Editing a nanobody against a Methylophaga cupin

The surface this nanobody covers on its target, a cupin from Methylophaga, is a patch of strands bordered by loops. The strands display phenylalanine rings beside an aspartate, and the loops are rich in glycine and proline.

Target sequence: MKHFSLWCLVSLIVFTGKLAADDQAYSGQNLLQSGVDVLGQPLVYPEGTPRITSDIITLAPGEAGKPHIHQIPMFAYVLSGSISVDYGEHGVRTFNAGEALLEAQNVVHFGFNPGSEPVSLLVVYIGSEDLPNASLP

Starting nanobody sequence: QVQLVESGGGLVQPGGRLRLSCAASGFTSRIPLMQWYRQSPGTERELVAAILISGGSTDYGDSVKGRFTISRDNAKTTVYLEMNSLKPEDTATYYCSALDSFGKYWGRGTQVTVSS

Folding the sequences together gives this model.
Amino acid sequence: MKHFSLWCLVSLIVFTGKLAADDQAYSGQNLLQSGVDVLGQPLVYPEGTPRITSDIITLAPGEAGKPHIHQIPMFAYVLSGSISVDYGEHGVRTFNAGEALLEAQNVVHFGFNPGSEPVSLLVVYIGSEDLPNASLP
Amino acid sequence: QVQLVESGGGLVQPGGRLRLSCAASGFTSRIPLMQWYRQSPGTERELVAAILISGGSTDYGDSVKGRFTISRDNAKTTVYLEMNSLKPEDTATYYCSALDSFGKYWGRGTQVTVSS
């Protein structure tokens, strides 16, 4: 008589779904997944106690913000309209409604509305209690 | 002091062409955005064309798309509007604007009249 045991070694060890990006609890649209900022620089999370801040920023047609710098990562999503950002010697980039970005870290920049309609964007500062969300240069 | 001076306006027949220029002076920093606006009596000023400092990123109002071309010469700090296939409804005062980190600036305007 024989046996058989066996084991079916299920290849569960296959990292099967690890690569498919389907860990979503819900259907949805990926806007962005990146470890680099909009200029291609690696992002660095701040040390210390976390403090997330989120704002809605609105610029009228032709309006500009002040030049500033972020020492911490900032996510942004354009809700409506378009925004352009002047990164100085790194040039100007334009983002339209439905686009997301990870703002330049440690680079002076300012946003402006080049269009004829208001722009509105959601921003999320991924900060800490030890650092301001933005600084004047 | 900052100055924007438009030139090149005038009287032209329908189907004609004109080239507007706007010379900017007195700016202490880069000018990421330059634009042309126009206004007819009794109407609001409307955006005609916009160009970013890179020169390749342009945008146009629907009524002029395909007929007008904006360009800029960064060495001369000058923006241009090439206007082709002009129509009577293009008759307006055309204003140059420039935006930098301190704000938005306007020229005094140049008149374009399209009439037989």

All structures and effects described here come from computation, not experiment. Residues are numbered sequentially along each chain, not by an antibody scheme.

At the start, the binder's Pro32 and Leu33 in CDR1, Leu52 in CDR2 and Leu99 in CDR3 gather around target Phe112. On one side, binder Arg30 forms a salt bridge with target Asp86; on the other, binder Gln35 and Leu47 reach the target loop running from Pro114 to Ser116. Each round edits the baseline, meaning the best design so far.

Round 1 makes P32E in CDR1, and predicted affinity improves. Like the proline, the glutamate lies against target Asp86, Phe110 and Phe112, although it brings a negative charge close to that of Asp86. Elsewhere, binder Ser54 now touches target Val92, and binder Asp59 meets target Gly115 and hydrogen-bonds to the Ser116 backbone. Replacing the rigid proline may let the binder settle in a way that outweighs the repulsion. P32E enters the baseline.

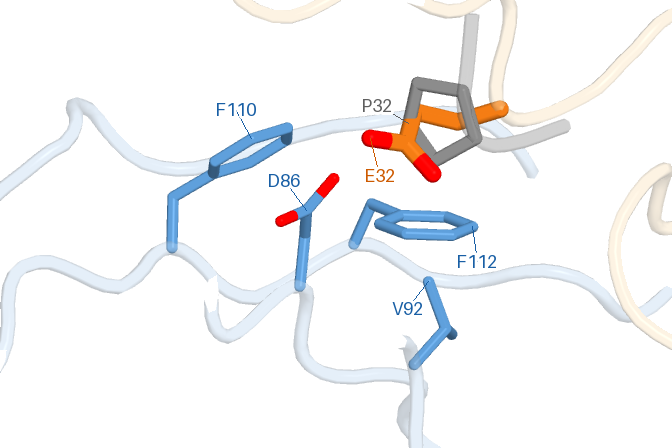
P32E, with the old side chain in gray, the new one in orange, and target Asp86, Val92, Phe110 and Phe112 in blue. The close-ups each come from a single predicted structure, whose polar contacts are dashed; a bond that most other predictions lack is treated as absent in the text.

In round 2, if you make D59Y in CDR2, predicted binding goes down sharply. The aspartate rests against target Gly115 and Ser116, hydrogen-bonding to the serine's backbone and side chain. With tyrosine, the binder cannot be placed reliably. A bulky ring is probably a poor substitute for a short carboxylate that accepts hydrogen bonds.

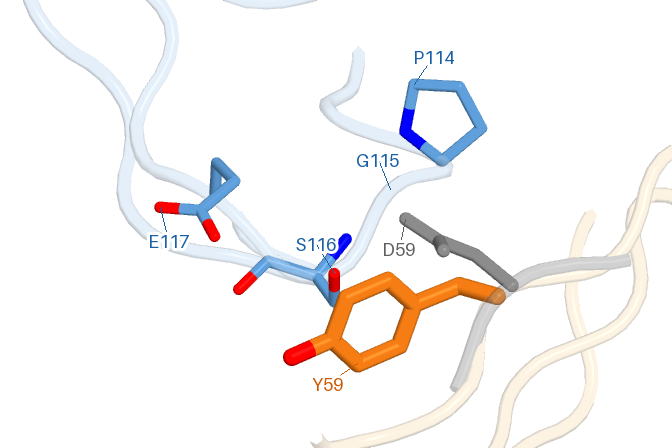
D59Y laid onto the baseline's pose, beside target Pro114, Gly115, Ser116 and Glu117.

Round 3 tries L52Y in CDR2, which I'd call a heavy loser for predicted binding. The leucine makes a hydrophobic contact with target Phe112, whereas the variant has no dependable bound structure. Tyrosine may be too long and rigid for that space.

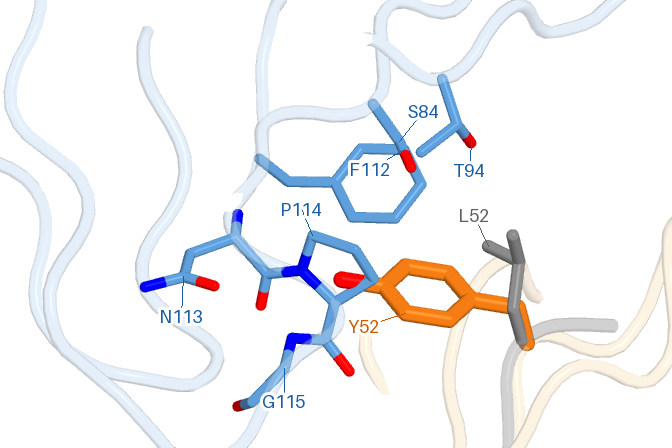
L52Y laid onto the baseline's pose, near target Ser84, Thr94 and Phe112.

With R30K, E32I and L33M in round 4, the modelled association deteriorates greatly. In the baseline's CDR1, Arg30 pairs with target Asp86 and hydrogen-bonds to the Gly88 backbone, Glu32 lies on the target phenylalanines, and Leu33 touches target Phe112 and Pro114. The variant's placement is uncertain. Flexible methionine might fit less snugly than leucine, but the edits cannot be judged separately.

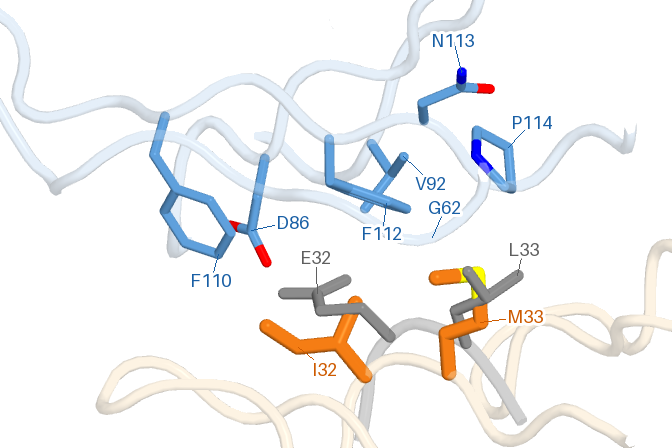
E32I and L33M, with target Asp86, Phe110, Phe112 and Pro114.

Round 5 combines R30S, E32N and D59T, a variant expected to leave the binder far less able to bind. No convincing complex emerges. Serine cannot reproduce the salt bridge to target Asp86, and threonine lacks the carboxylate that engaged target Ser116. Either loss could matter, as could the new asparagine.

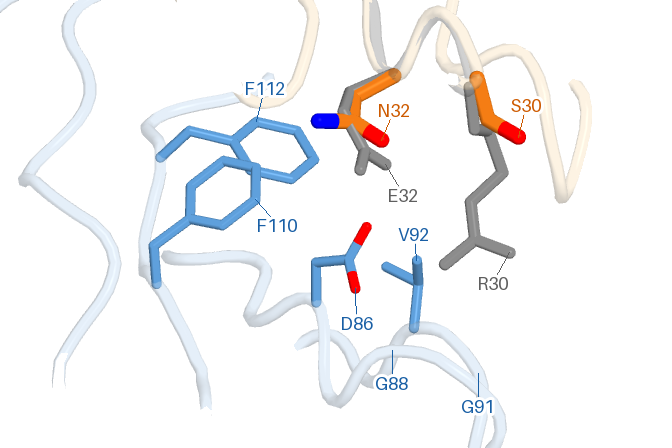
E32N and R30S laid onto the baseline's pose, near target Asp86, Gly88, Phe110 and Phe112.

Round 6 makes D100I in CDR3, and predicted affinity is severely compromised. The aspartate only grazes target Phe110, yet the variant loses any well-defined placement. The contacts do not explain this; perhaps the aspartate helps shape its own loop.

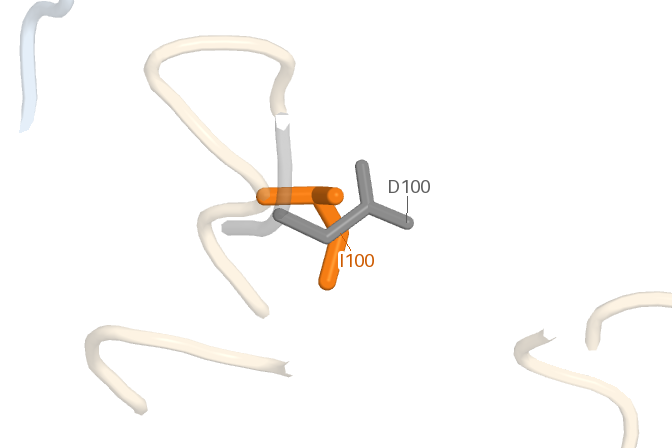
D100I laid onto the baseline's pose, with no target residue near enough to draw.

If you make D59K, as round 7 does, computed binding drops steeply, and the binder's position becomes unclear. Lysine is long and positive, and its amine donates hydrogen bonds, so it is unlikely to take over the aspartate's role as an acceptor at target Ser116.

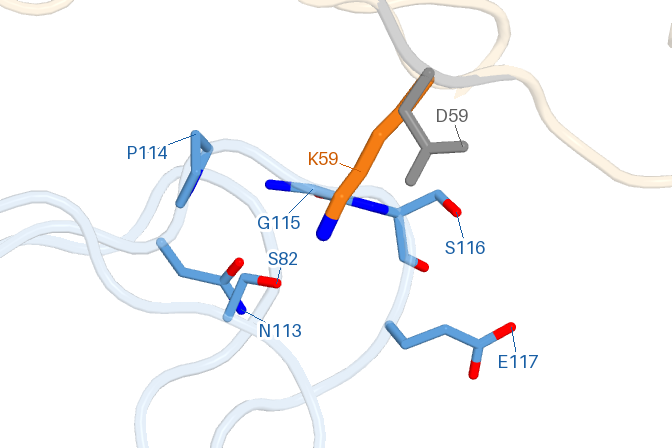
D59K laid onto the baseline's pose, beside target Gly115, Ser116 and Glu117.

Round 8 tries D59H, and I'd call it a loser by a wide margin in predicted binding. Again there is no reliable complex to inspect. Histidine can accept a hydrogen bond, but like tyrosine and lysine it is larger than aspartate and lacks its negative charge. Together these variants suggest that target Ser116 suits a compact, acidic partner.

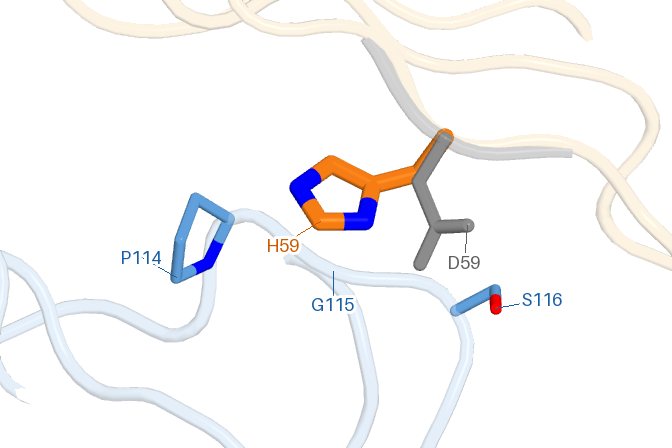
D59H laid onto the baseline's pose, beside target Pro114, Gly115 and Ser116.

With E32P, S54P and S101A in round 9, the modelled association weakens greatly, although this time the contacts can be read. Binder Pro54 still touches target Val92 and binder Ala101 still touches target Phe110, while the restored Pro32 meets target Asp86 and Phe112 but misses Phe110. Binder Asp59 loses its contact with target Gly115 and its hydrogen bonds to Ser116. Gains elsewhere, including a hydrogen bond from binder Gln35 to the target Pro114 backbone, apparently fail to compensate. This resembles round 1 in reverse, though Pro32 cannot take the blame alone.

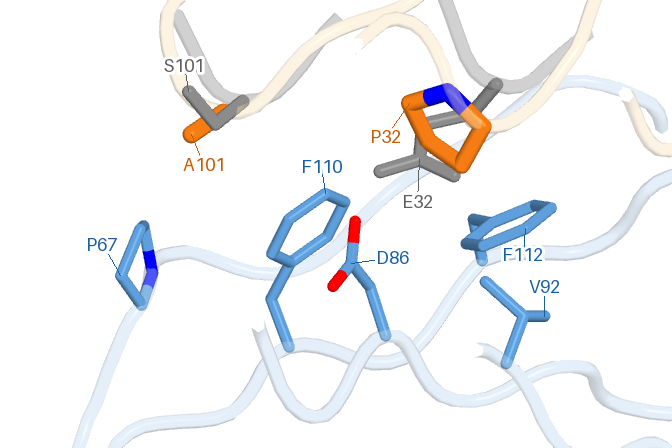
E32P and S101A, with target Pro67, Asp86, Phe110 and Phe112.

The L33R variant of round 10 is predicted to be much less able to bind. Leucine sits against target Phe112 and Pro114, both nonpolar, and the arginine version finds no trustworthy fit. Burying a charge there would probably cost favorable interactions with water and return little.

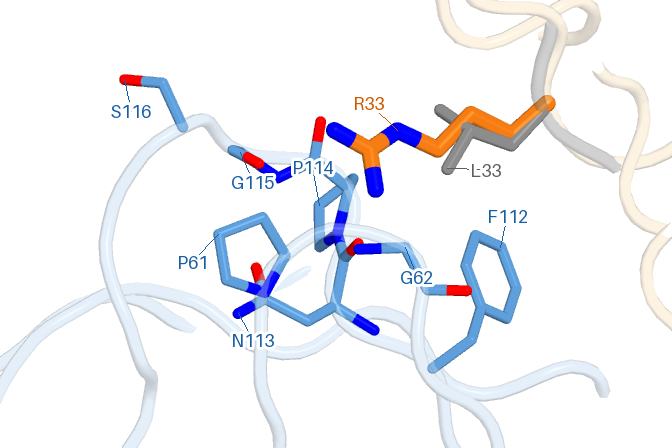
L33R laid onto the baseline's pose, near target Phe112, Asn113 and Pro114.

Round 11 makes L52R, and predicted affinity is badly compromised. The leucine's contact with target Phe112 gives way to an uncertain arrangement. Since tyrosine also fared poorly, this position seems to prefer a moderately sized aliphatic side chain to a larger, more polar one.

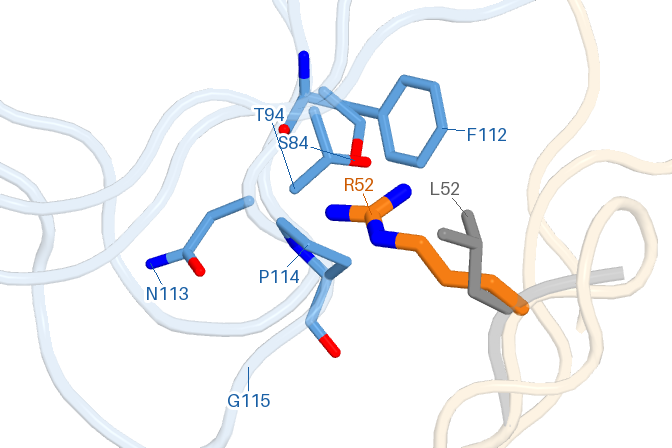
L52R laid onto the baseline's pose, near target Ser84, Thr94 and Phe112.

In round 12, if you make E32Y, expected binding goes far down. Tyrosine removes the like charge next to target Asp86 and could in principle stack on target Phe110 or Phe112, but no clear binding mode results. There may simply be too little room for the ring.

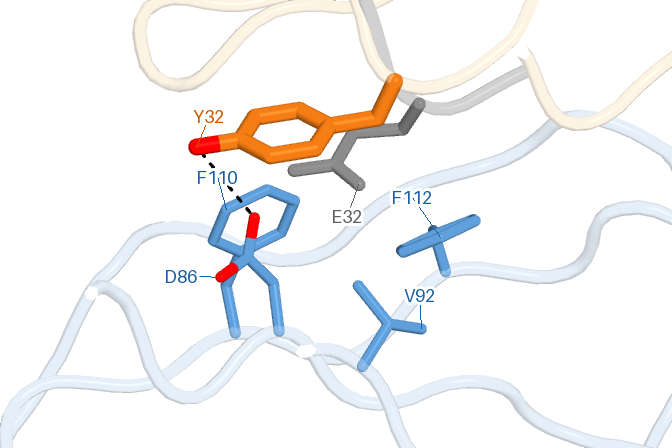
E32Y, with target Asp86, Val92, Phe110 and Phe112.

Round 13 tries F102R in CDR3, which I'd call a winner for predicted binding. Neither side chain touches the target consistently, so the contacts do not explain the gain. An indirect effect on the loop is possible. The baseline, unchanged since round 1, now carries P32E and F102R.

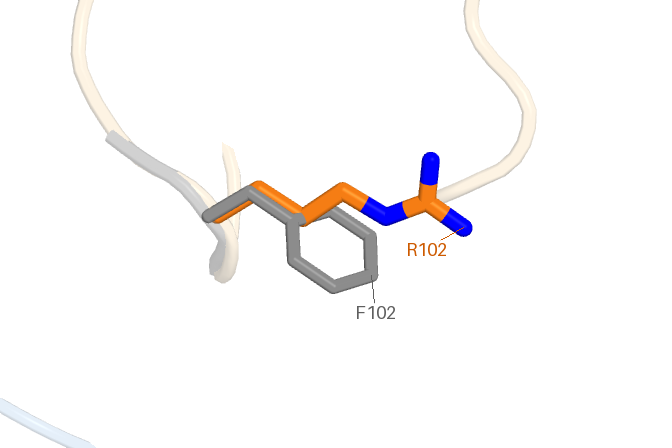
F102R, with no target residue near enough to draw.

With R30K, E32V and G55D still to be distinguished from it only by order, round 14 is a single edit, L99F in CDR3, and the modelled association deteriorates sharply. The leucine lies against target Ala64 and Phe112, and the variant cannot be positioned with confidence. Phenylalanine is also hydrophobic, so its wider, flatter shape is the likelier problem.

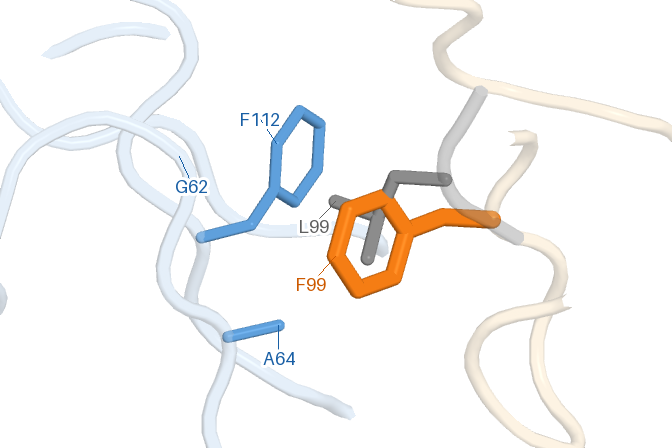
L99F, with target Gly62, Ala64 and Phe112.

Round 15 combines R30K, E32V and G55D, a variant expected to leave the binder better able to bind. Binder Lys30 keeps the salt bridge to target Asp86 and the hydrogen bond to the Gly88 backbone. Binder Val32 keeps the contacts with target Asp86, Phe110 and Phe112 without the like charge, while Asp55 in CDR2, like the glycine before it, makes no lasting contact. Relief of repulsion is a plausible reason, but no edit is tested alone. Lysine's acceptability here also hints that round 4 suffered from Ile32, Met33 or their combination. All three edits join the baseline.

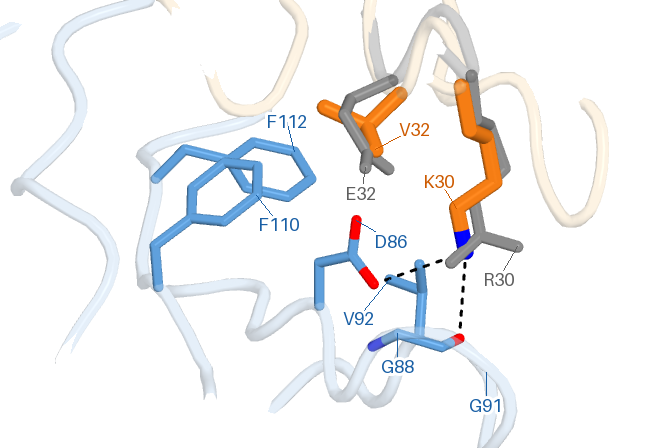
E32V and R30K, with target Asp86, Gly88, Phe110 and Phe112.

Round 16 makes K30N, and predicted affinity is essentially unaltered. The asparagine gives up the lysine's bonds to target Asp86 and Gly88 and forms no persistent contact of its own. Those bonds may contribute little overall, as is common where water competes for charged groups. The baseline keeps Lys30.

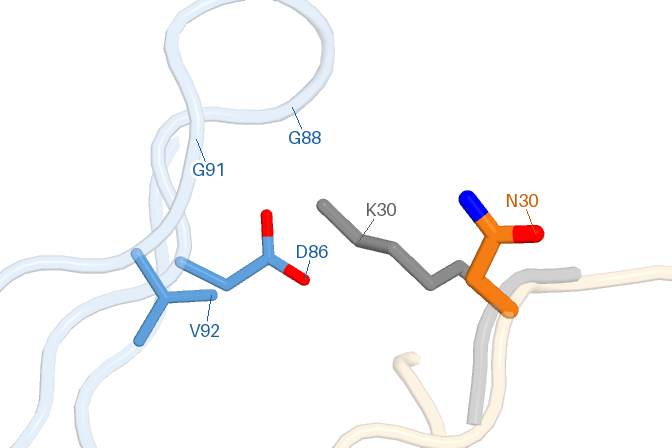
K30N, with target Asp86, Gly88, Gly91 and Val92.

The best design is the one from round 15, which carries R30K, P32V, G55D and F102R relative to the start. It is predicted to bind far better than the starting nanobody, and its interface is modelled with confidence.

Final nanobody sequence: QVQLVESGGGLVQPGGRLRLSCAASGFTSKIVLMQWYRQSPGTERELVAAILISDGSTDYGDSVKGRFTISRDNAKTTVYLEMNSLKPEDTATYYCSALDSRGKYWGRGTQVTVSS

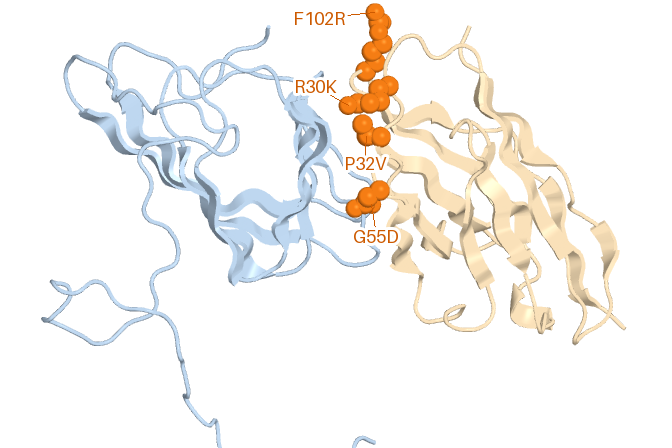
The whole final complex, with the target in pale blue, the binder in pale orange and the side chains that differ from the start as orange spheres.

Against this target, the predictions favor a close aliphatic fit around target Phe112, supplied by binder Leu33, Leu52 and Leu99. They disfavor arginine at binder positions 33 and 52, and aromatic rings at 32, 52 and 99. Position 32 accepts glutamate, but the best design has a small, neutral valine there, beside target Asp86.

Around that core, the predictions favor keeping binder Asp59 to hydrogen-bond with target Ser116, and avoiding bulky or positive replacements. They also prefer binder Asp100 to isoleucine despite its marginal contact. A positive charge at binder position 30 pairs with target Asp86 but appears optional, and at binder position 102, which has no steady contact with the target, arginine is favored over phenylalanine.